# Mutating a minibinder against a bacterial DinB family protein

The target, a bacterial DinB family protein: MIRESLKELYTRDLEKVEKEINAFENESELWDLSGNITNTPGNLVMHIAGNLLHFFGAVLGQTGYVREREIEFNGRLRKDELLAEIARTKKDVLDTLDRLSDEDLQADYPLEVFGKKMKTGFFLINLHGHLNYHLGQINYCRRILSA

The starting binder, 89 residues long: GKPPEFRDKDGNVLPTIEEQYAYYEKEQKENFPKMVKAIPQILKDFVREVADIIRNGGSDSGEDIARQIRRAFNRALGKIEDAIYRYLL

Predicted structure:
């Protein structure tokens, strides 16, 4: 039940990230720091990808992905590269979920992310919340910039 | 074929799953002090910004000065939240 729900929700919402990237009329707006924001929409996309490629792919999926948090917030990618990163992310998340048993979801996540142990299933729900938090930031930033 | 070689950020090979998890755990634990250290700097920058608002606001109304300070405070709160996401997630 929960694994199938996570697959559906992550697919839906990573596809929303893809739609947001494509909806930026001017590619330069992905890197615009106008207003009182700390992170550009493009950096938030890179952060979404790095977060999920690490916590799903590297930690649970053993993909060999080496996360570089600084690049997520200081780097830039072309629009087509951002789309490729999200496509890679979607594949890694779904492949990882397909490998997890119900027992795996009931076990502790291998890392103490907030200084305490959490069940894997709970942490993956938390990461979906994180994805949507940044998706909302991307959406509103785009709508403000296009006004 | 062989599983991919796992390397840390410095290029050191991590041949076992135990070493890989130890690396991830160490990175996670090392990021917590970075987050904690960022918060005092954000607050120092906020205090400096408030001082600048007051210094530069000689002709501004009290309501205008208060609004600028509220905006600076809200930016500082946003940066604190961003630091949590930046370093822990």
């Amino acid at each position: 039940m929960i694994r199938e729900s996570l697959k559906e929700l992550y697919t839906r919402d990573l596809e929303k990230v893809e739609k947001e990237i494509n909806a930026f009329e001017n590619e330069s707006e992905l890197w615009d720091l106008s207003g009182n924001i700390t992170n550009t929409p493009g950096n938030l996309v890179m952060h979404i990808a790095g977060n999920l490629l690490h916590f799903f792919g590297a930690v649970l999926g053993q993909t060999g992905y080496v996360r570089e948090r600084e690049i997520e917030f200081n780097g830039r990618l072309r629009k087509d590269e951002l789309l490729a990163e999200i496509a890679r992310t979607k594949k890694d998340v779904l492949d990882t979920l397909d490998r997890l048993s119900d027992e795996d979801l009931q076990a502790d996540y291998p890392l103490e992310v907030f200084g305490k142990k959490m069940k894997t299933g709970f942490f993956l729900i938390n990461l979906h919340g994180h994805l949507n938090y940044h998706l909302g930031q991307i959406n509103y930033c785009r709508r403000i910039l296009s006004a | 074929g062989k599983p991919p070689e796992f390397r840390d950020k410095d290029g050191n090979v991590l041949p076992t799953i135990e070493e890989q998890y130890a690396y991830y755990e160490k990175e996670q634990k090392e990021n917590f002090p970075k987050m904690v250290k960022a918060i005092p700097q954000i607050l120092k920058d906020f205090v400096r910004e408030v001082a600048d608002i007051i210094r530069n606001g000689g002709s501004d109304s009290g309501e205008d000065i208060a609004r600028q300070i509220r905006r600076a405070f809200n930016r500082a709160l946003g940066k604190i939240e961003d630091a949590i996401y930046r370093y822990l997630l």

The binder meets the target mainly through two helices. Helix 1 lies against target H54, A58, V59 and the P110–V113 loop. Helix 2 faces target N36, T38, F73, H130, Y133 and H134, and the binder's C-terminus reaches target N51, R67 and F114.

All structures and effects described here come from computation, not experiment. Each candidate is made from the working design, the best so far. Residues belong to the binder unless identified as the target's.

## Candidate 1: E25Q+E81I+R86K

In helix 1, E25 hydrogen-bonds to the backbone of target E112, close to that residue's like charge. In helix 2, E81 hydrogen-bonds to target Y133, while R86 rests on target F73 and bonds through its backbone to target R69.

Predicted binding is about the same, so the starting design stays. Q25 and K86 preserve the old contacts, but I81 only grazes target Y133. Relieving the repulsion may offset the lost hydrogen bond.

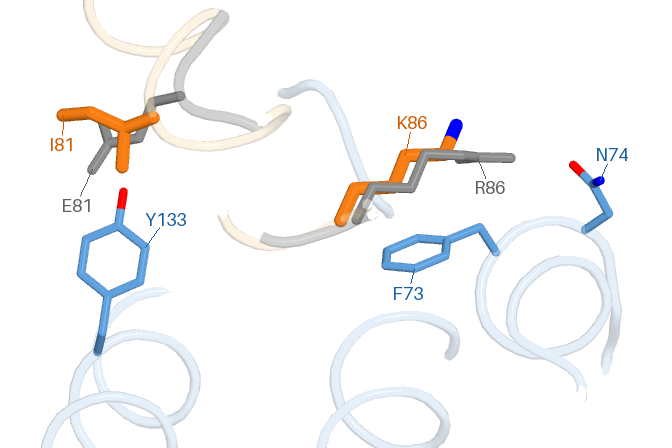
R86K and E81I beside target F73, N74 and Y133, with old side chains gray, new ones orange and target residues blue. The close-ups each come from a single predicted structure, whose polar contacts are dashed; the text counts only contacts that most of the models share.

## Candidate 2: E25Q+Q28R+R86K

The mutations facing target E112 and F73 return, joined by one at Q28, which lies against target V113 and hydrogen-bonds to its backbone.

This combination weakens predicted binding. R28 bonds to the backbones of target E112 and V113, while Q25 trades its hydrogen bond for contact with target L111. Arginine may be displacing its neighbor from the target loop.

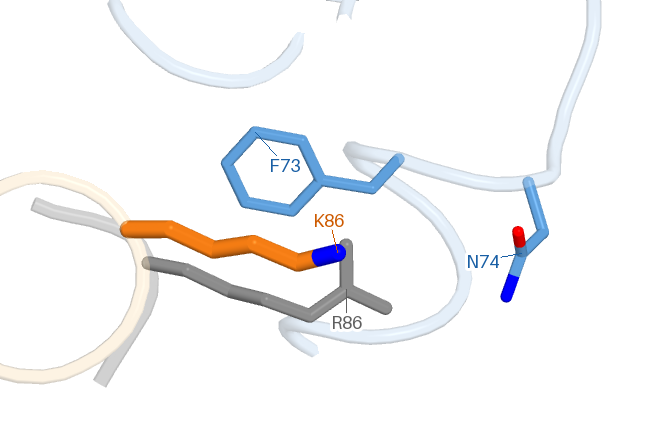
R86K beside target F73 and N74.

## Candidate 3: Y85F+Y87I+L88M

Near the end of helix 2, Y85 nestles among target H130, Y133 and H134, Y87 brushes target R69, and L88 leans on target F114.

Predicted binding is much weaker. The binder cannot be placed reliably, so there are no new contacts to interpret. Losing the Y85 hydroxyl beside the target histidines could matter, but no single mutation can be blamed.

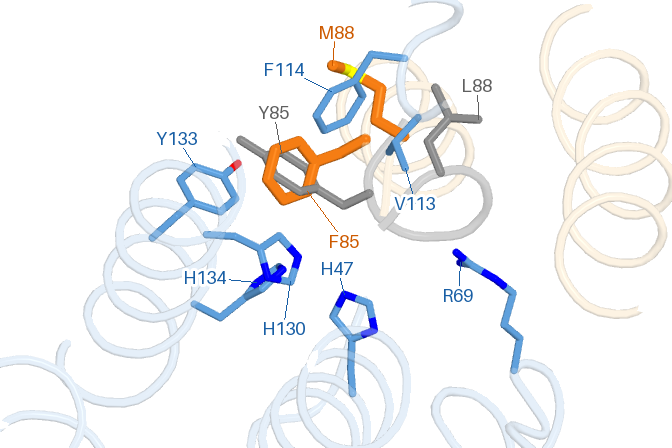
Y85F and L88M with target residues including F114, H130, Y133 and H134.

## Candidate 4: I17V+Y24L+R86E

I17 touches target Q62, Y24 covers target H54, A58, V59 and L111, and R86 sits against target F73.

The candidate is predicted to bind more weakly. V17 hardly reaches target Q62, and L24 retains only target V59 and L111. E86 adds a hydrogen bond to target N39, but Y85 loses target H134. Reduced packing plausibly outweighs the new bond.

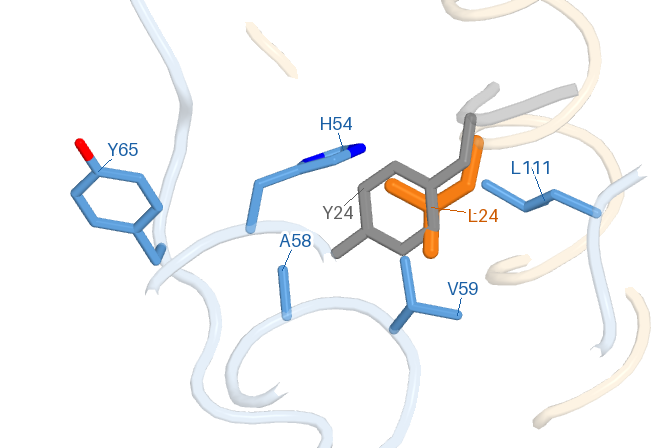
Y24L beside target H54, A58, V59, Y65 and L111.

## Candidate 5: K2P+Y24M+E25Q

K2, in the N-terminal loop, has no lasting target contact. Y24 occupies the largely nonpolar patch around target V59, and E25 sits near the acidic target E112.

Predicted binding strengthens, and this becomes the working design. Unlike leucine, flexible M24 spans target H54, A58, V59 and L111. Q25 keeps its hydrogen bond and settles against target E112 without repulsion. Both are plausible contributors, though an indirect effect of P2 cannot be excluded.

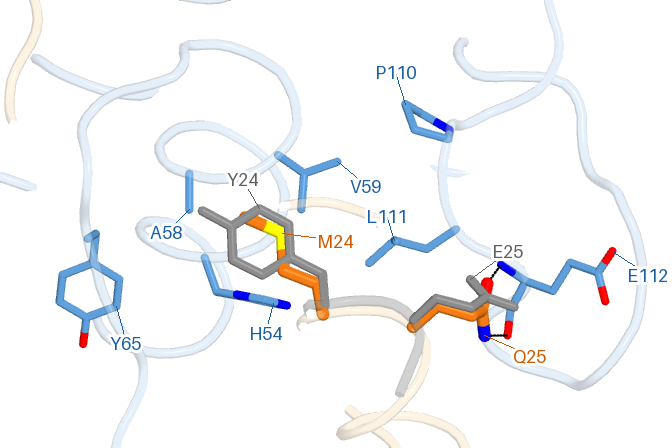
Y24M and E25Q with target residues including H54, A58, V59, L111 and E112.

## Candidate 6: E5S+R7V

E5 and R7, both in the N-terminal loop, skim target G64 and V66, respectively.

Predicted binding hardly moves, and neither mutation is kept. S5 and V7 make the same glancing contacts, suggesting that these charges matter little at the edge of the site.

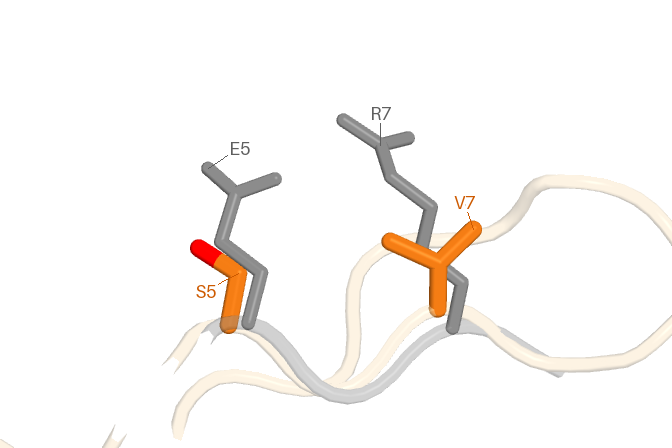
E5S and R7V, with no target residue near enough to be drawn.

## Candidate 7: P33A+L88M

P33 lies in helix 1 without a steady target partner, while L88 contacts target F114.

The pair gives stronger predicted binding and is carried forward. A33 remains off the interface and M88 still meets target F114, so contacts do not explain the gain. Alanine may steady the helix, since proline lacks the backbone NH used in helical hydrogen bonds. L88M, also present in candidate 3, is at least tolerated here.

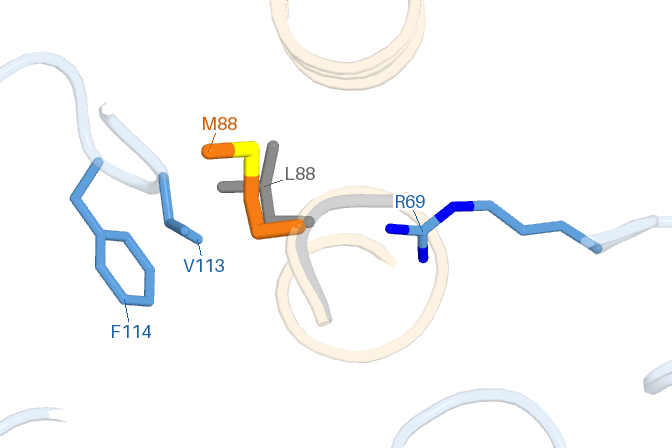
L88M beside target R69, V113 and F114.

## Candidate 8: Q25E+R75M+L89I

Q25 bonds to the backbone of target E112, and R75 rests on target N36. The terminal L89 fits against target F114, F123 and H130, with its backbone hydrogen-bonded to target N51 and R67.

With predicted binding essentially unchanged, the working design stands. E25 keeps its bond and M75 its contact. I89 retains the backbone bonds and target H130, but exchanges target F114 and F123 for L127. This part of the site seems to accept more than one hydrophobic shape.

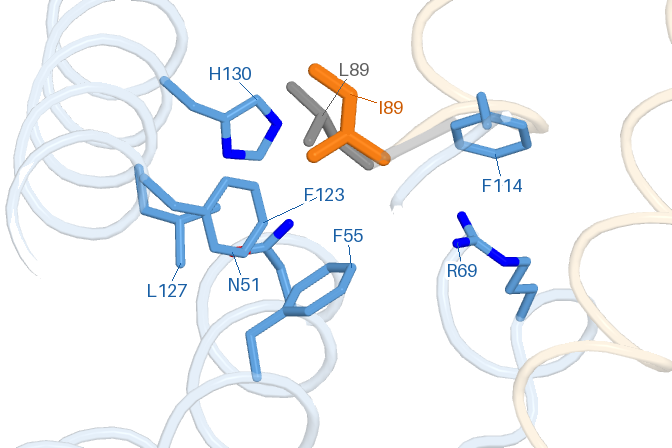
L89I with target residues including N51, F114, F123, L127 and H130.

## Candidate 9: R75L+R86E+L89H

R75 and R86 contact target N36 and F73, respectively, while L89 lies against target F114, F123 and H130.

Here predicted binding is weaker. L75 and E86 keep their partners, but H89 loses both target phenylalanines, and Q28 slips off target V113. Histidine may be too polar for this surface. E86 also puts negative charge near target E70, another possible cost.

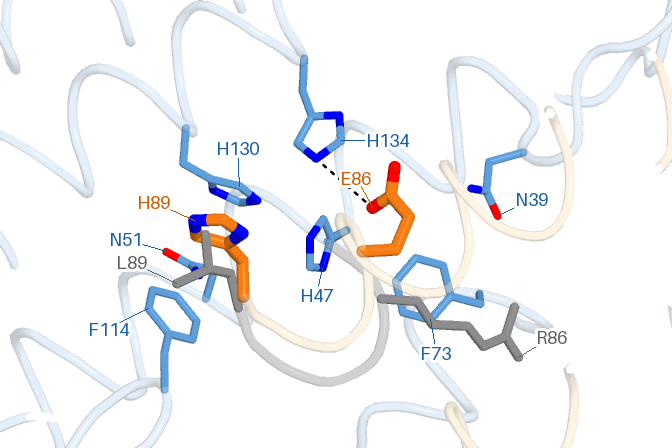
L89H and R86E with target residues including N51, F73, F114 and H130.

## Candidate 10: R86I+L89D

R86 lies on target F73, and L89 supplies nonpolar contact with target F114, F123 and H130.

The result is weaker predicted binding. I86 preserves its contacts, and D89 gains a backbone hydrogen bond to target R69, yet leaves both phenylalanines. Y85 also loses target H130, and Q28 loses target V113. A short, charged side chain probably substitutes poorly for leucine here.

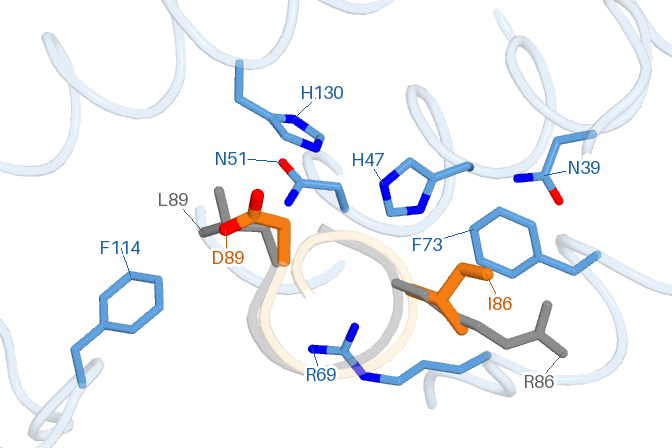
L89D and R86I with target residues including R69, F73, F114 and H130.

## Candidate 11: Y85L+L89Y

Y85 spans target H130, Y133 and H134. Nearby L89 shares target H130 and also reaches target F114 and F123.

Predicted binding holds level, and the mutations are not retained. L85 touches only target Y133, whereas Y89 contacts target F114, L127 and H130 and hydrogen-bonds to target N126. The ring gained at position 89 may compensate for the ring lost at 85.

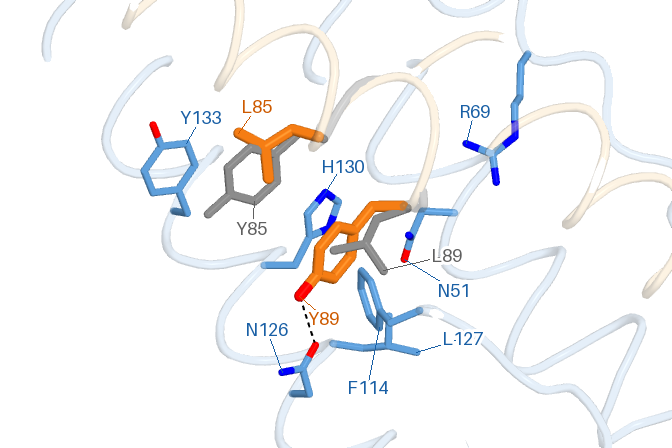
L89Y and Y85L with target residues including F114, N126, L127, H130 and Y133.

## Candidate 12: Q28R+P40V+D64E

Q28 touches target V113 and bonds to its backbone. Neither P40 in helix 1 nor D64 in helix 2 makes sustained target contact.

Binding is predicted to be stronger, and all three mutations enter the working design. R28 stretches along target L111 and V113 and bonds to the backbone of target E112, despite the nearby positive charge of target R69. Unlike in candidate 2, Q25 keeps its own bond. Arginine may fit better in this background, or removing another helical proline may supply the gain.

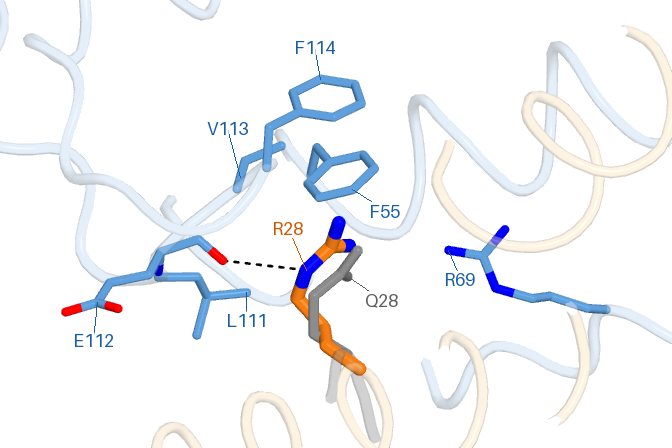
Q28R with target residues including R69, L111, E112 and V113.

## Candidate 13: E81I+D82L+R86K

E81 and D82 hydrogen-bond to target Y133 and T38, respectively, and R86 contacts target F73.

Predicted binding weakens. Both acids' hydrogen bonds vanish, L82 contacts target Y133 instead, and R75 leaves target N36, although K34 gains a salt bridge to target E70. Because E81I and R86K were tolerated in candidate 1, D82L is the likeliest cause, though the backgrounds differ.

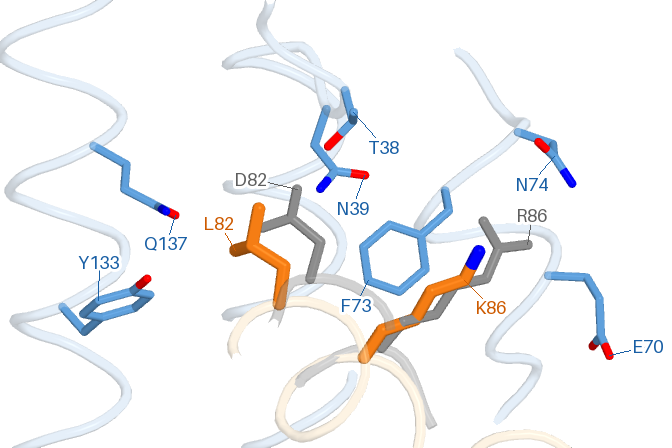
R86K and D82L with target residues including T38, E70, F73 and Y133.

## Candidate 14: F6A+Y85M

F6 lies over target loop residues G64 and V66, while Y85 meets target H130, Y133 and H134.

Removing both rings gives weaker predicted binding. A6 has no steady contact, P4 loses target T63, and M85 keeps only target Y133. Either loss of packing could be responsible, and this time no tyrosine at position 89 is there to compensate.

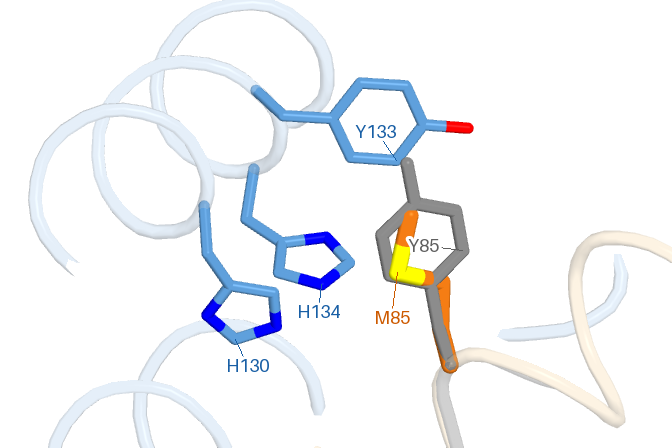
Y85M beside target H130, Y133 and H134.

## Candidate 15: E5G+M88F

E5 grazes target G64. In the current working design, M88 only brushes target F55, R69 and F114.

Predicted binding comes out weaker. F88 rests against target F114, but G5 makes no stable contact and P4 loses target T63. Glycine may loosen the N-terminal loop, or the rigid ring may fit less easily than methionine.

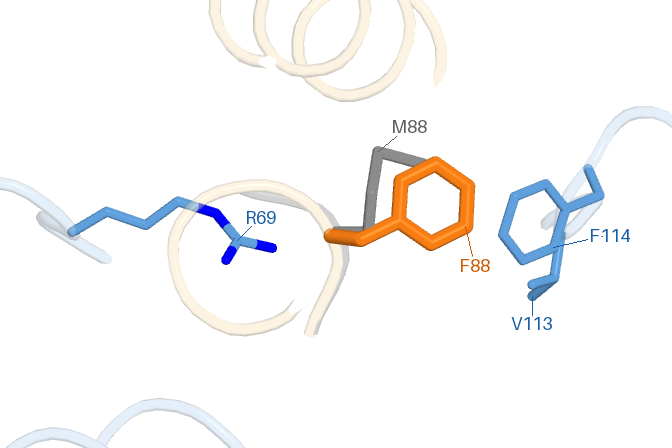
M88F beside target R69, V113 and F114.

## Candidate 16: M24K+Q25L

M24 covers target H54, A58, V59 and L111, and Q25 hydrogen-bonds to the backbone of target E112.

This pair is predicted to bind far more weakly. K24 reaches the same residues, probably at the cost of burying a charge on a mostly nonpolar patch. The L25 side chain cannot hydrogen-bond and only skims target L111. Packing of Y21 against target V59 and of R28 against target V113 also disappears, suggesting wider disruption along helix 1.

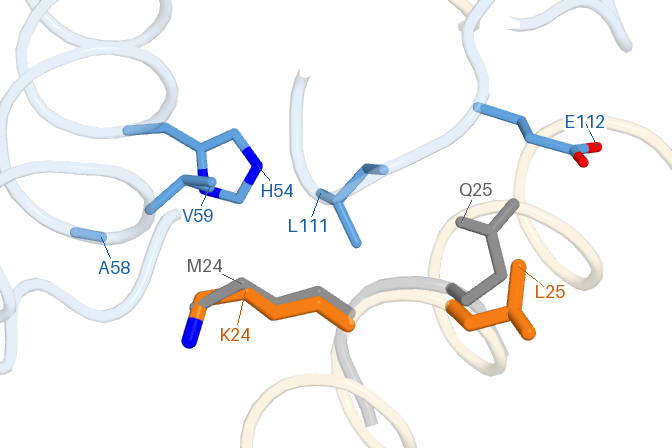
M24K and Q25L beside target H54, A58, V59, L111 and E112.

## The final design: K2P+Y24M+E25Q+Q28R+P33A+P40V+D64E+L88M

Candidate 12, which inherits the mutations of candidates 5 and 7, is the best overall. Its predicted binding is much stronger than the starting binder's, and its interface is modelled with confidence.

Its sequence: GPPPEFRDKDGNVLPTIEEQYAYMQKERKENFAKMVKAIVQILKDFVREVADIIRNGGSDSGEEIARQIRRAFNRALGKIEDAIYRYML

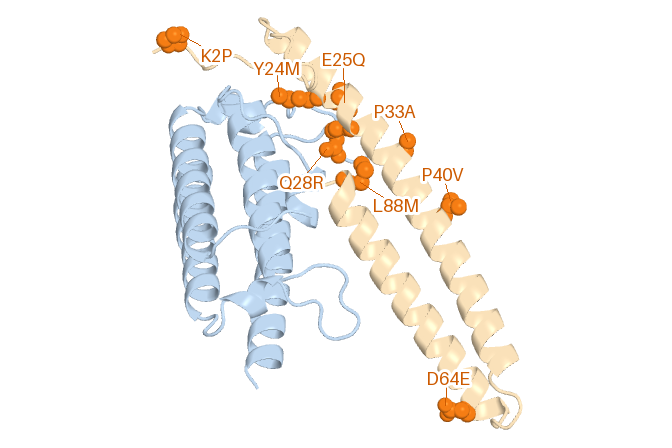
The whole final complex, with the target pale blue, the binder pale orange and side chains that differ from the start as orange spheres.

## What this target wants from a binder

Along helix 1, the predictions favor an uncharged side chain at position 24 large enough to span target H54, A58, V59 and L111, as methionine does, with Y21 packed alongside. They also favor hydrogen-bond donors at 25 and 28 that can engage the target's E112–V113 backbone together. Replacing helical prolines accompanies predicted gains, though it is never tested alone.

Along helix 2 and the C-terminus, the predictions favor tyrosine at 85 against target H130, Y133 and H134, and a hydrogen-bonding residue such as D82 for target T38. Position 89 suits leucine, with isoleucine or tyrosine tolerated in the combinations tried, while its backbone holds target N51 and R67. No candidate replacing R86, which rests on target F73, improves predicted binding.

The changes to avoid, all inferred from combined mutations, are charge or reduced reach at 24, histidine or aspartate at 89, glutamate at 86, nonpolar replacements at 25 or 82, and loss of the rings at 6 and 85 without compensating packing.